# Design review: a minibinder against a Flavobacteriaceae receiver domain protein

A lone tyrosine, the only aromatic residue in the site, lay among isoleucines on a helical face bordered by charged side chains and a proline-bearing loop. This surface belonged to the target, a Flavobacteriaceae protein containing a response regulator receiver domain.

Target sequence: MRNAICVIDDDEIYQKIIKKLISRANVFEEAYFYASGKEAIDDFLDLKTNLPSIILLDINMPIMDGWQFLDRLEKLYPLLYENTKVFIVTSSIAYSDKEKMMEFPGVSGFLSKPLNIEKLKEIGSRQ

Starting binder, 64 residues: SKYDRLMRLAEMAAKGQGAENELKRTLTRDTGANDEDFDFLMYLVKGFEKNLSKIQQFITVLLQ

The predicted pose of the binder on its target:
């Protein structure tokens, strides 16, 4: 299993911030950044390699939101959660988001923006 | 605190109060930030009110 983190978030500013944080944490061998779930799925299918060990997934994305992305990813990869931890990343965790996550029991949990190095080291520790 | 100092300097720079050079020096000293980090911070600072949350997040990340 590769020790790789994947960030899916359409916010260009957040992408620069999280890229810096991941670099400073220095616990992942590889990092992948996508502005949409479609781009991420296209690359996953093209790579023909194992999925990343960690996916940080924003919910509020245009066209394909994070829940739609998860629904599609689970159908494409029935064993997804055996080697991949998925975290929902959001600025504020709404009650409706907690209810929606119950439809996806394999998801590891919520993380509030902003993340920090300690949190990244925690989630990047060996599974 | 280093955070408070950096936030004050960022706000001063946004207001055109001549703090850009001091912000760069202080950021480098306190966080080890490189020129790309400073340029990105200044990009955010030019829209200080709009980007306040992101400025706070980025300074927090750099201080870690």
């Amino acid at each position: 299993m590769r020790n790789a983190i994947c960030v899916i978030d359409d916010d260009e500013i957040y992408q620069k911030i999280i890229k810096k944080l991941i670099s400073r944490a220095n616990v992942f061998e590889e990092a992948y950044f996508y502005a949409s779930g479609k781009e991420a799925i296209d690359d996953f299918l093209d790579l023909k390699t194992n999925l990343p060990s960690i996916i940080l997934l924003d919910i509020n994305m245009p066209i394909m939101d994070g829940w739609q992305f998860l629904d599609r990813l689970e159908k494409l990869y029935p064993l997804l959660y055996e080697n991949t931890k998925v975290f929902i990343v959001t600025s504020s965790i709404a009650y409706s988001d907690k209810e929606k996550m119950m439809e996806f029991p394999g998801v590891s949990g919520f993380l509030s923006k902003p993340l920090n190095i300690e949190k990244l080291k925690e989630i990047g520790s060996r599974q | 605190s280093k955070y408070d100092r950096l936030m004050r300097l960022a706000e001063m720079a946004a207001k055109g109060q001549g703090a850009e050079n001091e912000l760069k020096r202080t950021l480098t000293r306190d966080t080890g930030a490189n020129d790309e980090d400073f340029d990105f911070l200044m990009y955010l600072v030019k829209g200080f009110e709009k980007n306040l949350s992101k400025i706070q997040q980025f300074i927090t990340v750099l201080l870690q």

All structures and binding effects described here were computed, and none was measured. The binder met the target mainly through its third and fourth helices. Each round made one edit to the baseline, meaning the best binder up to that point.

## The C-terminus and helix 4

Round 1 tried Gln64Trp, and the predicted effect on binding was unfavorable. The binder's terminal glutamine had rested against target Asn116 and Ile117 and hydrogen-bonded to the Ile117 backbone. The tryptophan variant could not be placed reliably, so a poor fit for the bulky ring was only a possible explanation. Gln64 stayed.

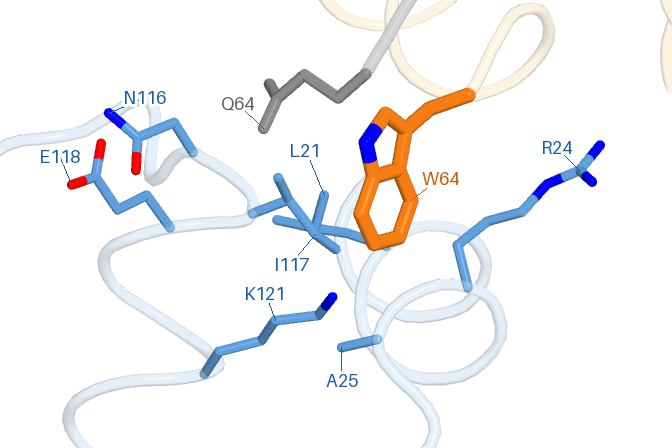
Gln64Trp near target Asn116 and Ile117, with the old side chain in gray, the new one in orange and target residues in blue. Here and below, any dashes link polar atoms that lie close in one sampled model; the text counts only contacts that most of the models share.

In round 2, Asn51Tyr raised predicted binding by a large margin. The asparagine on helix 4 had only grazed target Ile13, whereas tyrosine packed against it. A broad ring probably covered this hydrophobic side chain better than a short polar amide could. The edit entered the baseline.

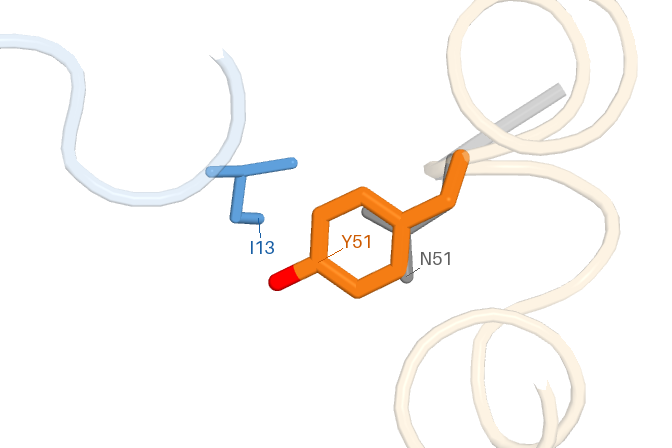
Asn51Tyr beside target Ile13.

What Gln57Ile produced in round 3 was weaker computed binding. Glutamine had lain against target Ile17 and Pro114, while isoleucine kept only Pro114. The shorter, branched side chain seemed to lack the necessary reach despite being more hydrophobic, and it was dropped.

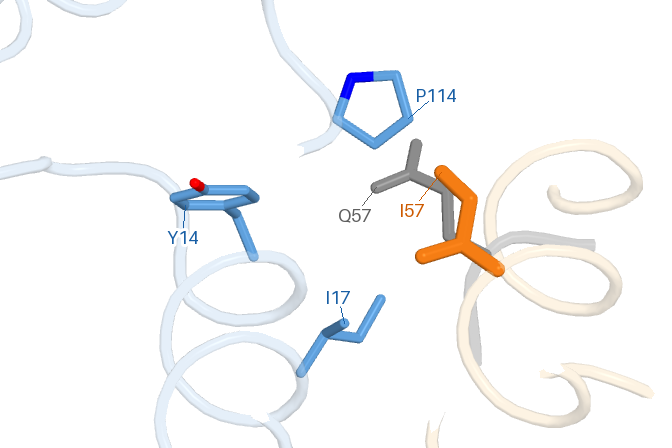
Gln57Ile with target Tyr14, Ile17 and Pro114.

## The face of helix 3

The round 4 variant, Phe40Asp, was predicted to be strongly affinity-lowering. The phenylalanine had covered target Ile13, Lys16 and Ile17, and with aspartate no dependable binding arrangement emerged. Replacing a ring with a small charged group beside isoleucines probably cost packing and made the surface harder to dehydrate. Phe40 was retained.

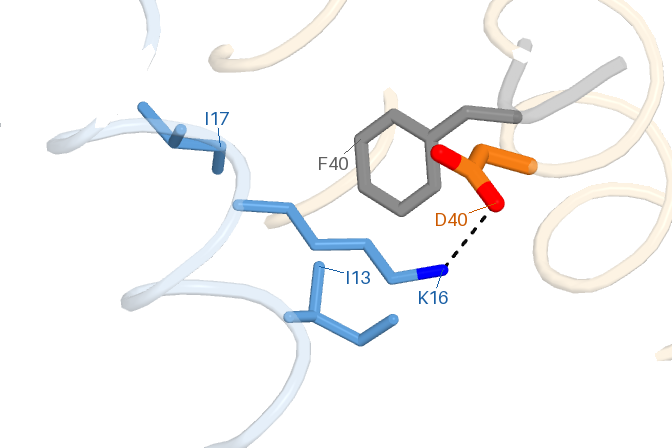
Phe40Asp with target Ile13, Lys16 and Ile17.

Round 5 examined Asp37Trp, and the result was a large predicted loss relative to the baseline. The aspartate had formed a salt bridge with target Lys20, which a neutral indole could not replace. The variant's placement was uncertain, so the lost charge and the added bulk were both possible causes. The edit was discarded.

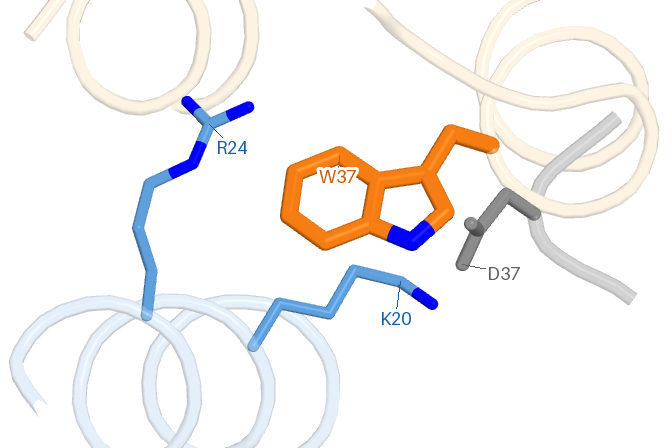
Asp37Trp near target Lys20 and Arg24.

## The two ends of the target helix

For Tyr51Trp, in round 6, the prediction was essentially no effect. Either ring packed against target Ile13, and a new packing contact between binder Asp37 and target Lys20 brought no clear benefit. Tyrosine apparently supplied enough surface already, and it stayed.

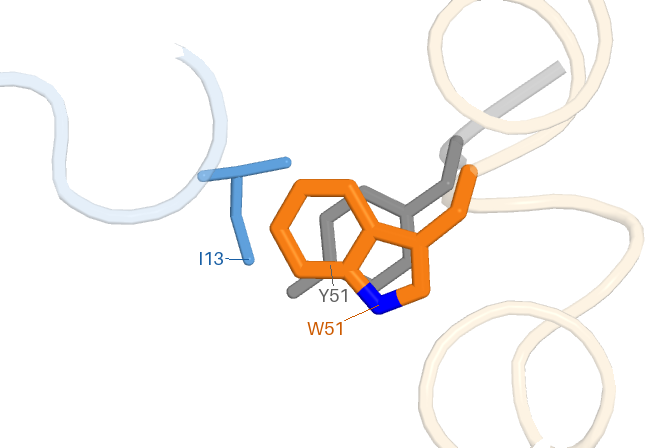
Tyr51Trp beside target Ile13.

In round 7, Leu62Trp sharply lowered modelled binding. Near the end of helix 4, tryptophan kept leucine's packing against target Lys20 and its backbone hydrogen bond to Arg24. Elsewhere, binder Val61 gained contact with target Ile17, but binder Phe58 lost target Ile17 and Lys20, and binder Tyr43 lost target Ile13. The larger ring may have shifted the helices enough to loosen the central packing. Leu62 was kept.

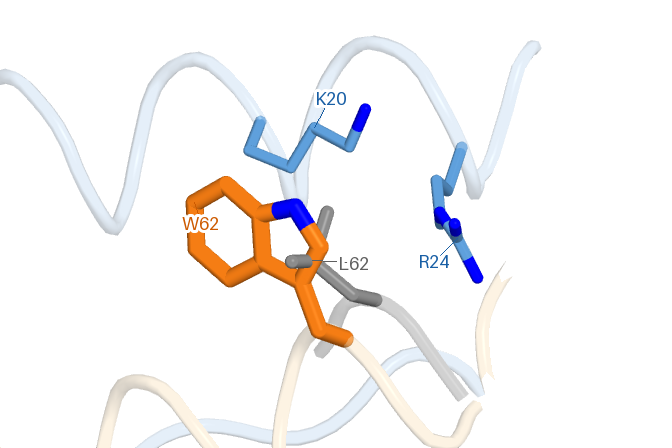
Leu62Trp with target Lys20 and Arg24.

Tyr43Trp, in round 8, left predicted binding about unaltered. From helix 3, both side chains leaned on target Ile13, and the larger one found no additional partner. The baseline kept its tyrosine.

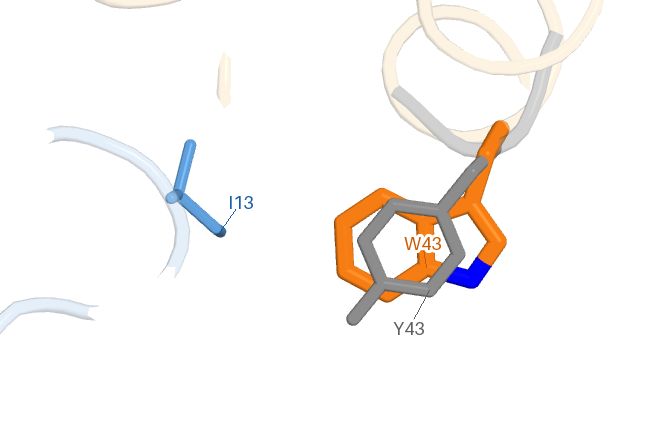
Tyr43Trp beside target Ile13.

## The middle of helix 4

Round 9's variant, Lys54Tyr, was computed to be affinity-enhancing. Lysine had made a salt bridge with target Asp11 while lying along Ile13 and Ile17. Tyrosine kept those isoleucine contacts, packed against Asp11 and hydrogen-bonded to it. The ring probably suited the nonpolar surface better, while the hydroxyl still gave the aspartate a partner. Tyr54 joined Tyr51 in the baseline.

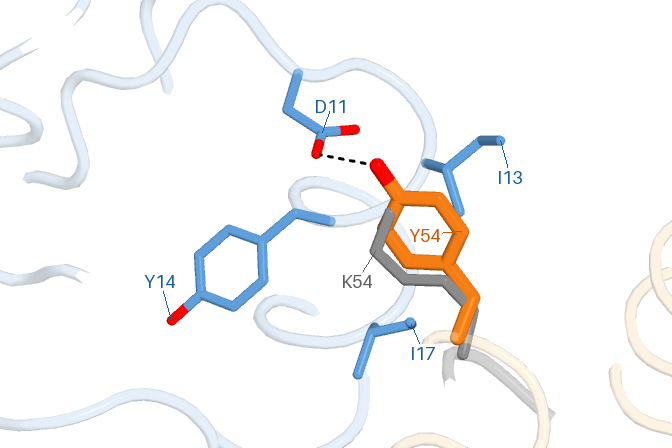
Lys54Tyr with target Asp11, Ile13, Tyr14 and Ile17.

Binding of the Gln57Trp variant was examined in round 10, and the prediction was a gain over the baseline. Where glutamine had touched only target Ile17 and Pro114, tryptophan also reached Tyr14 and Ile18 and hydrogen-bonded to the backbone of Leu115. The indole appeared to span the gap between the target's helix and loop, offering a reach and a hydrogen-bond donor that isoleucine had lacked. The edit was carried forward.

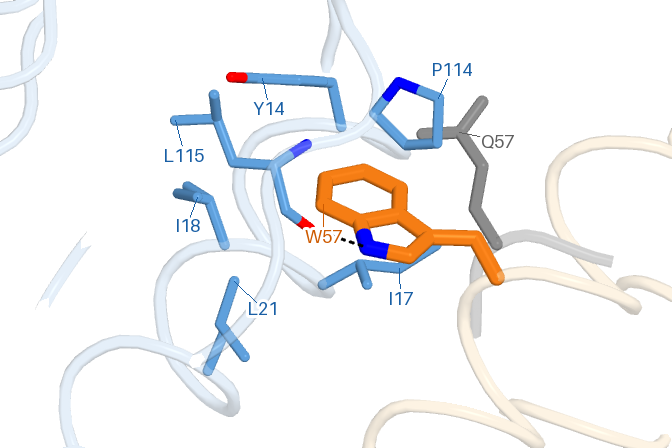
Gln57Trp among target Tyr14, Ile17, Ile18, Leu21, Pro114 and Leu115.

## The charged rim

Round 11 tried Glu36Gln, with no appreciable effect predicted. The glutamate on helix 3 had formed a salt bridge with target Lys16, and glutamine made no lasting contact with the target. That ion pair probably contributed little, as is common where water competes for both charges. The baseline did not change.

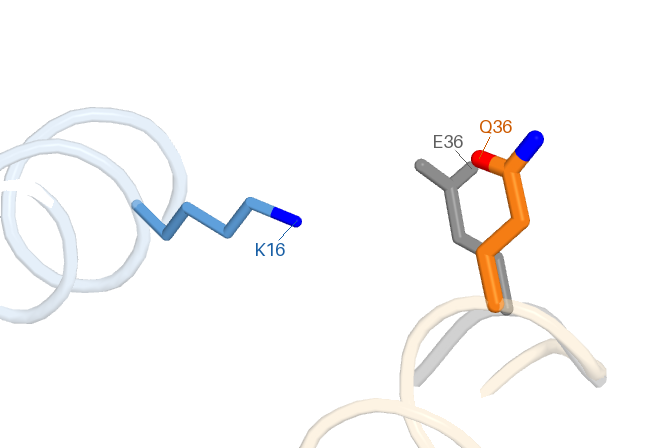
Glu36Gln near target Lys16.

In round 12, Val61Tyr kept computed binding roughly steady. Tyrosine preserved valine's packing against target Lys20 and Leu21, extended it to Arg24 and Ile117, and made backbone and side-chain hydrogen bonds with Arg24. Binder Tyr54 also gained target Tyr14, binder Trp57 gained target Leu21, and binder Gln64 formed a backbone hydrogen bond to target Arg24, while binder Leu62 lost target Lys20. The contacts did not explain why this richer interface fared no better. Val61 stayed.

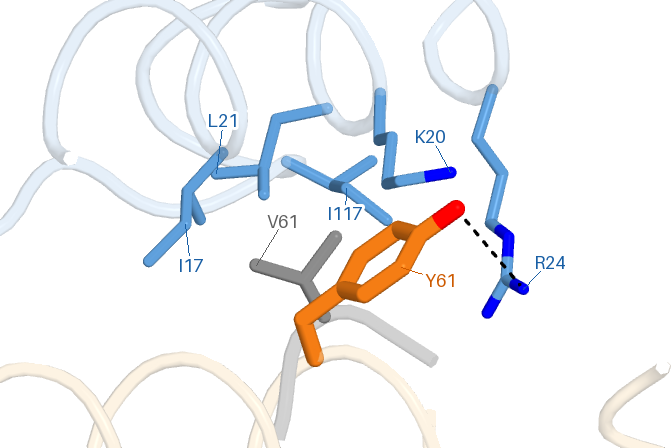
Val61Tyr with target Lys20, Leu21, Arg24 and Ile117.

## The central patch and the neighboring loop

What Phe40Arg produced in round 13 was much weaker predicted binding. In this baseline, phenylalanine lay against target Lys16 and Ile17. Arginine kept only Lys16, and binder Tyr43 came away from target Ile13. Lost hydrophobic cover was the likely cause, perhaps compounded by a positive charge next to the lysine. The edit was not adopted.

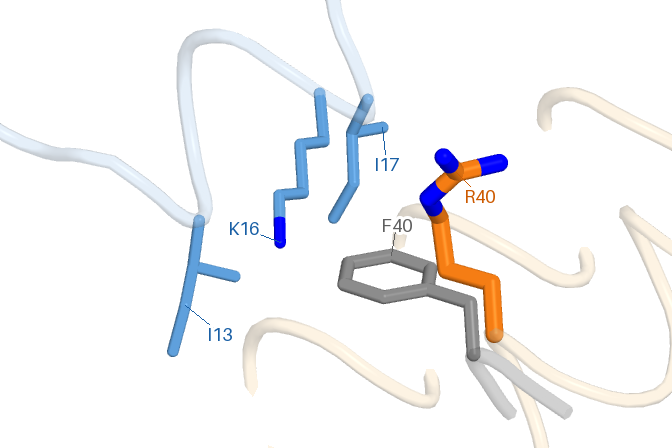
Phe40Arg with target Ile13, Lys16 and Ile17.

Variant Trp57Asp, in round 14, was modelled as affinity-lowering. Aspartate held on to target Pro114 but gave up Tyr14, Ile17, Ile18 and the hydrogen bond to the Leu115 backbone. New packing of binder Gln64 against target Asn116 did not compensate. The result again suggested that this position needed reach, and Trp57 remained.

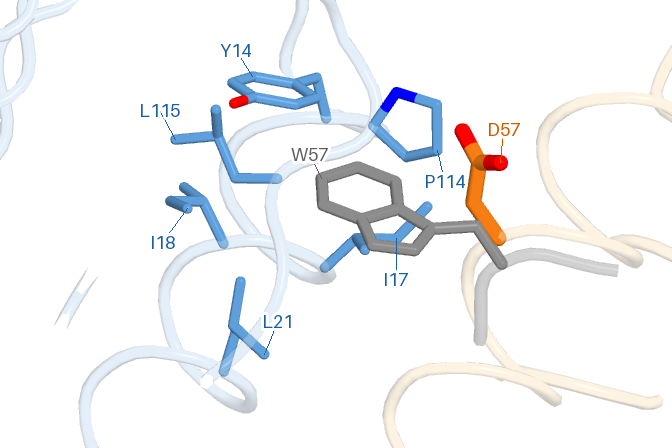
Trp57Asp among target Tyr14, Ile17, Ile18, Pro114 and Leu115.

Round 15 examined Phe40Lys and returned a large computed loss against the baseline. Unlike phenylalanine, which covered target Lys16 and Ile17, lysine found no stable partner, and binder Tyr43 again lost target Ile13. A flexible charged chain seemed a poor substitute for a flat nonpolar ring, and it was set aside.

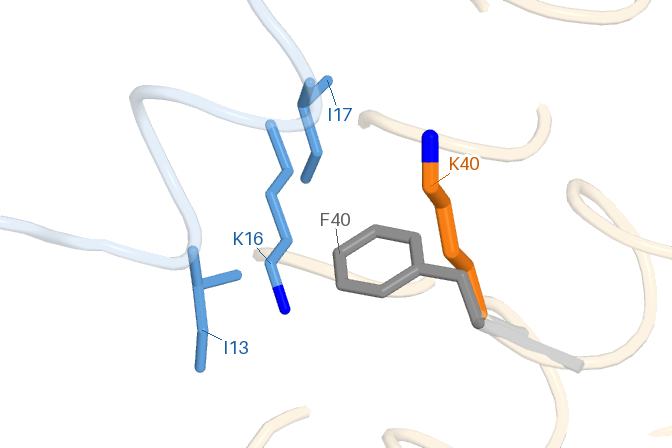
Phe40Lys with target Ile13, Lys16 and Ile17.

For Gln64Glu, in round 16, the predicted effect was negligible. By then the glutamine only packed against target Ile117. Glutamate did the same and hydrogen-bonded to that residue's backbone, while binder Val61 gained a backbone hydrogen bond to target Arg24. Such bonds near a chain end may have done little more than replace bonds to water. Gln64 was kept.

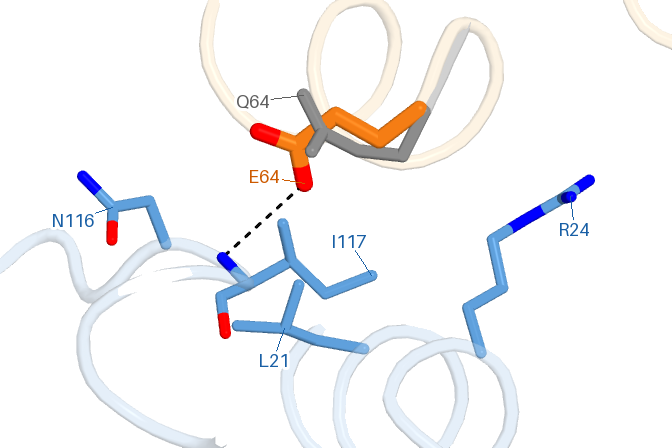
Gln64Glu near target Leu21, Arg24, Asn116 and Ile117.

Round 17 repeated Phe40Asp, now alongside binder Tyr54 and Trp57, and here it lowered predicted binding, though less severely than in round 4. Aspartate formed a salt bridge with target Lys16, but the ring's packing against Lys16 and Ile17 disappeared, as did the contact between binder Tyr43 and target Ile13. Even a complementary charge apparently could not repay the lost packing. Phe40 stayed.

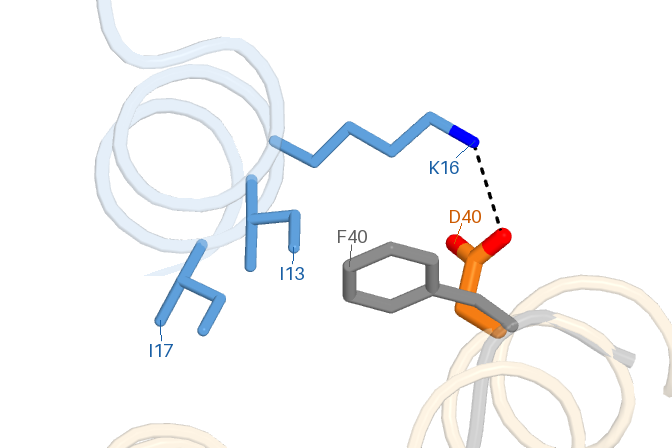
Phe40Asp beside target Ile13, Lys16 and Ile17.

Tyr54Leu, in round 18, produced weaker modelled binding. Leucine still touched target Ile13 and Ile17 but neither packed against Asp11 nor hydrogen-bonded to it. Hydrophobic contact alone therefore seemed insufficient to match tyrosine, although the roles of ring and hydroxyl were not separated. Tyr54 was retained.

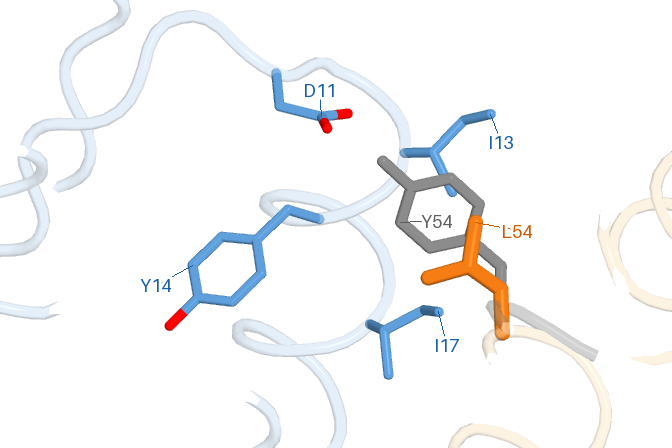
Tyr54Leu with target Asp11, Ile13, Tyr14 and Ile17.

## The interface as a whole

The best design carried Asn51Tyr, Lys54Tyr and Gln57Trp. It was predicted to bind far better than the starting binder, and its interface was modelled with confidence.

Final sequence: SKYDRLMRLAEMAAKGQGAENELKRTLTRDTGANDEDFDFLMYLVKGFEKYLSYIQWFITVLLQ

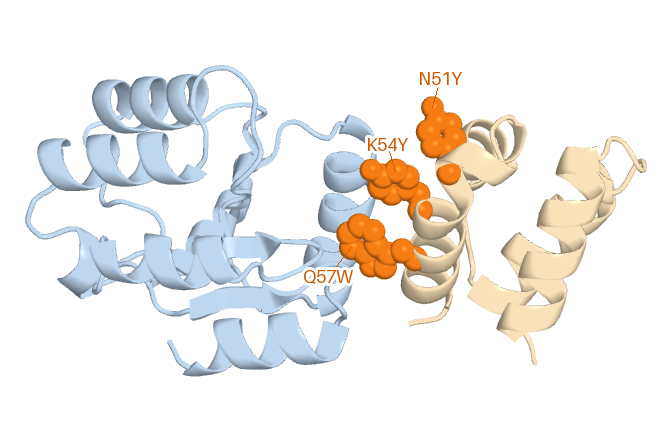
The final complex, with the target in pale blue, the binder in pale orange and the side chains that differ from the start as orange spheres.

The predictions favored aromatic cover over target Ile13 and Ile17. On the binder, that meant phenylalanine at position 40 and either tyrosine or tryptophan at 43 and 51. Where the nonpolar patch met a polar group, they favored a ring that could also hydrogen-bond: tyrosine at 54 for target Asp11, and tryptophan at 57 for the target's Leu115 backbone and neighboring Tyr14. They also favored keeping binder Asp37 opposite target Lys20, and leucine at 62, although each was compared only with tryptophan. Binder Phe58 packed centrally but was never edited, and positions 36, 61 and 64 tolerated glutamine, tyrosine and glutamate, respectively, without benefit.

The choices to avoid, on these predictions, were a charge of either sign at binder position 40, a short side chain at 57, an aliphatic residue at 54 that left target Asp11 unpartnered, and tryptophan at 37, 62 or 64.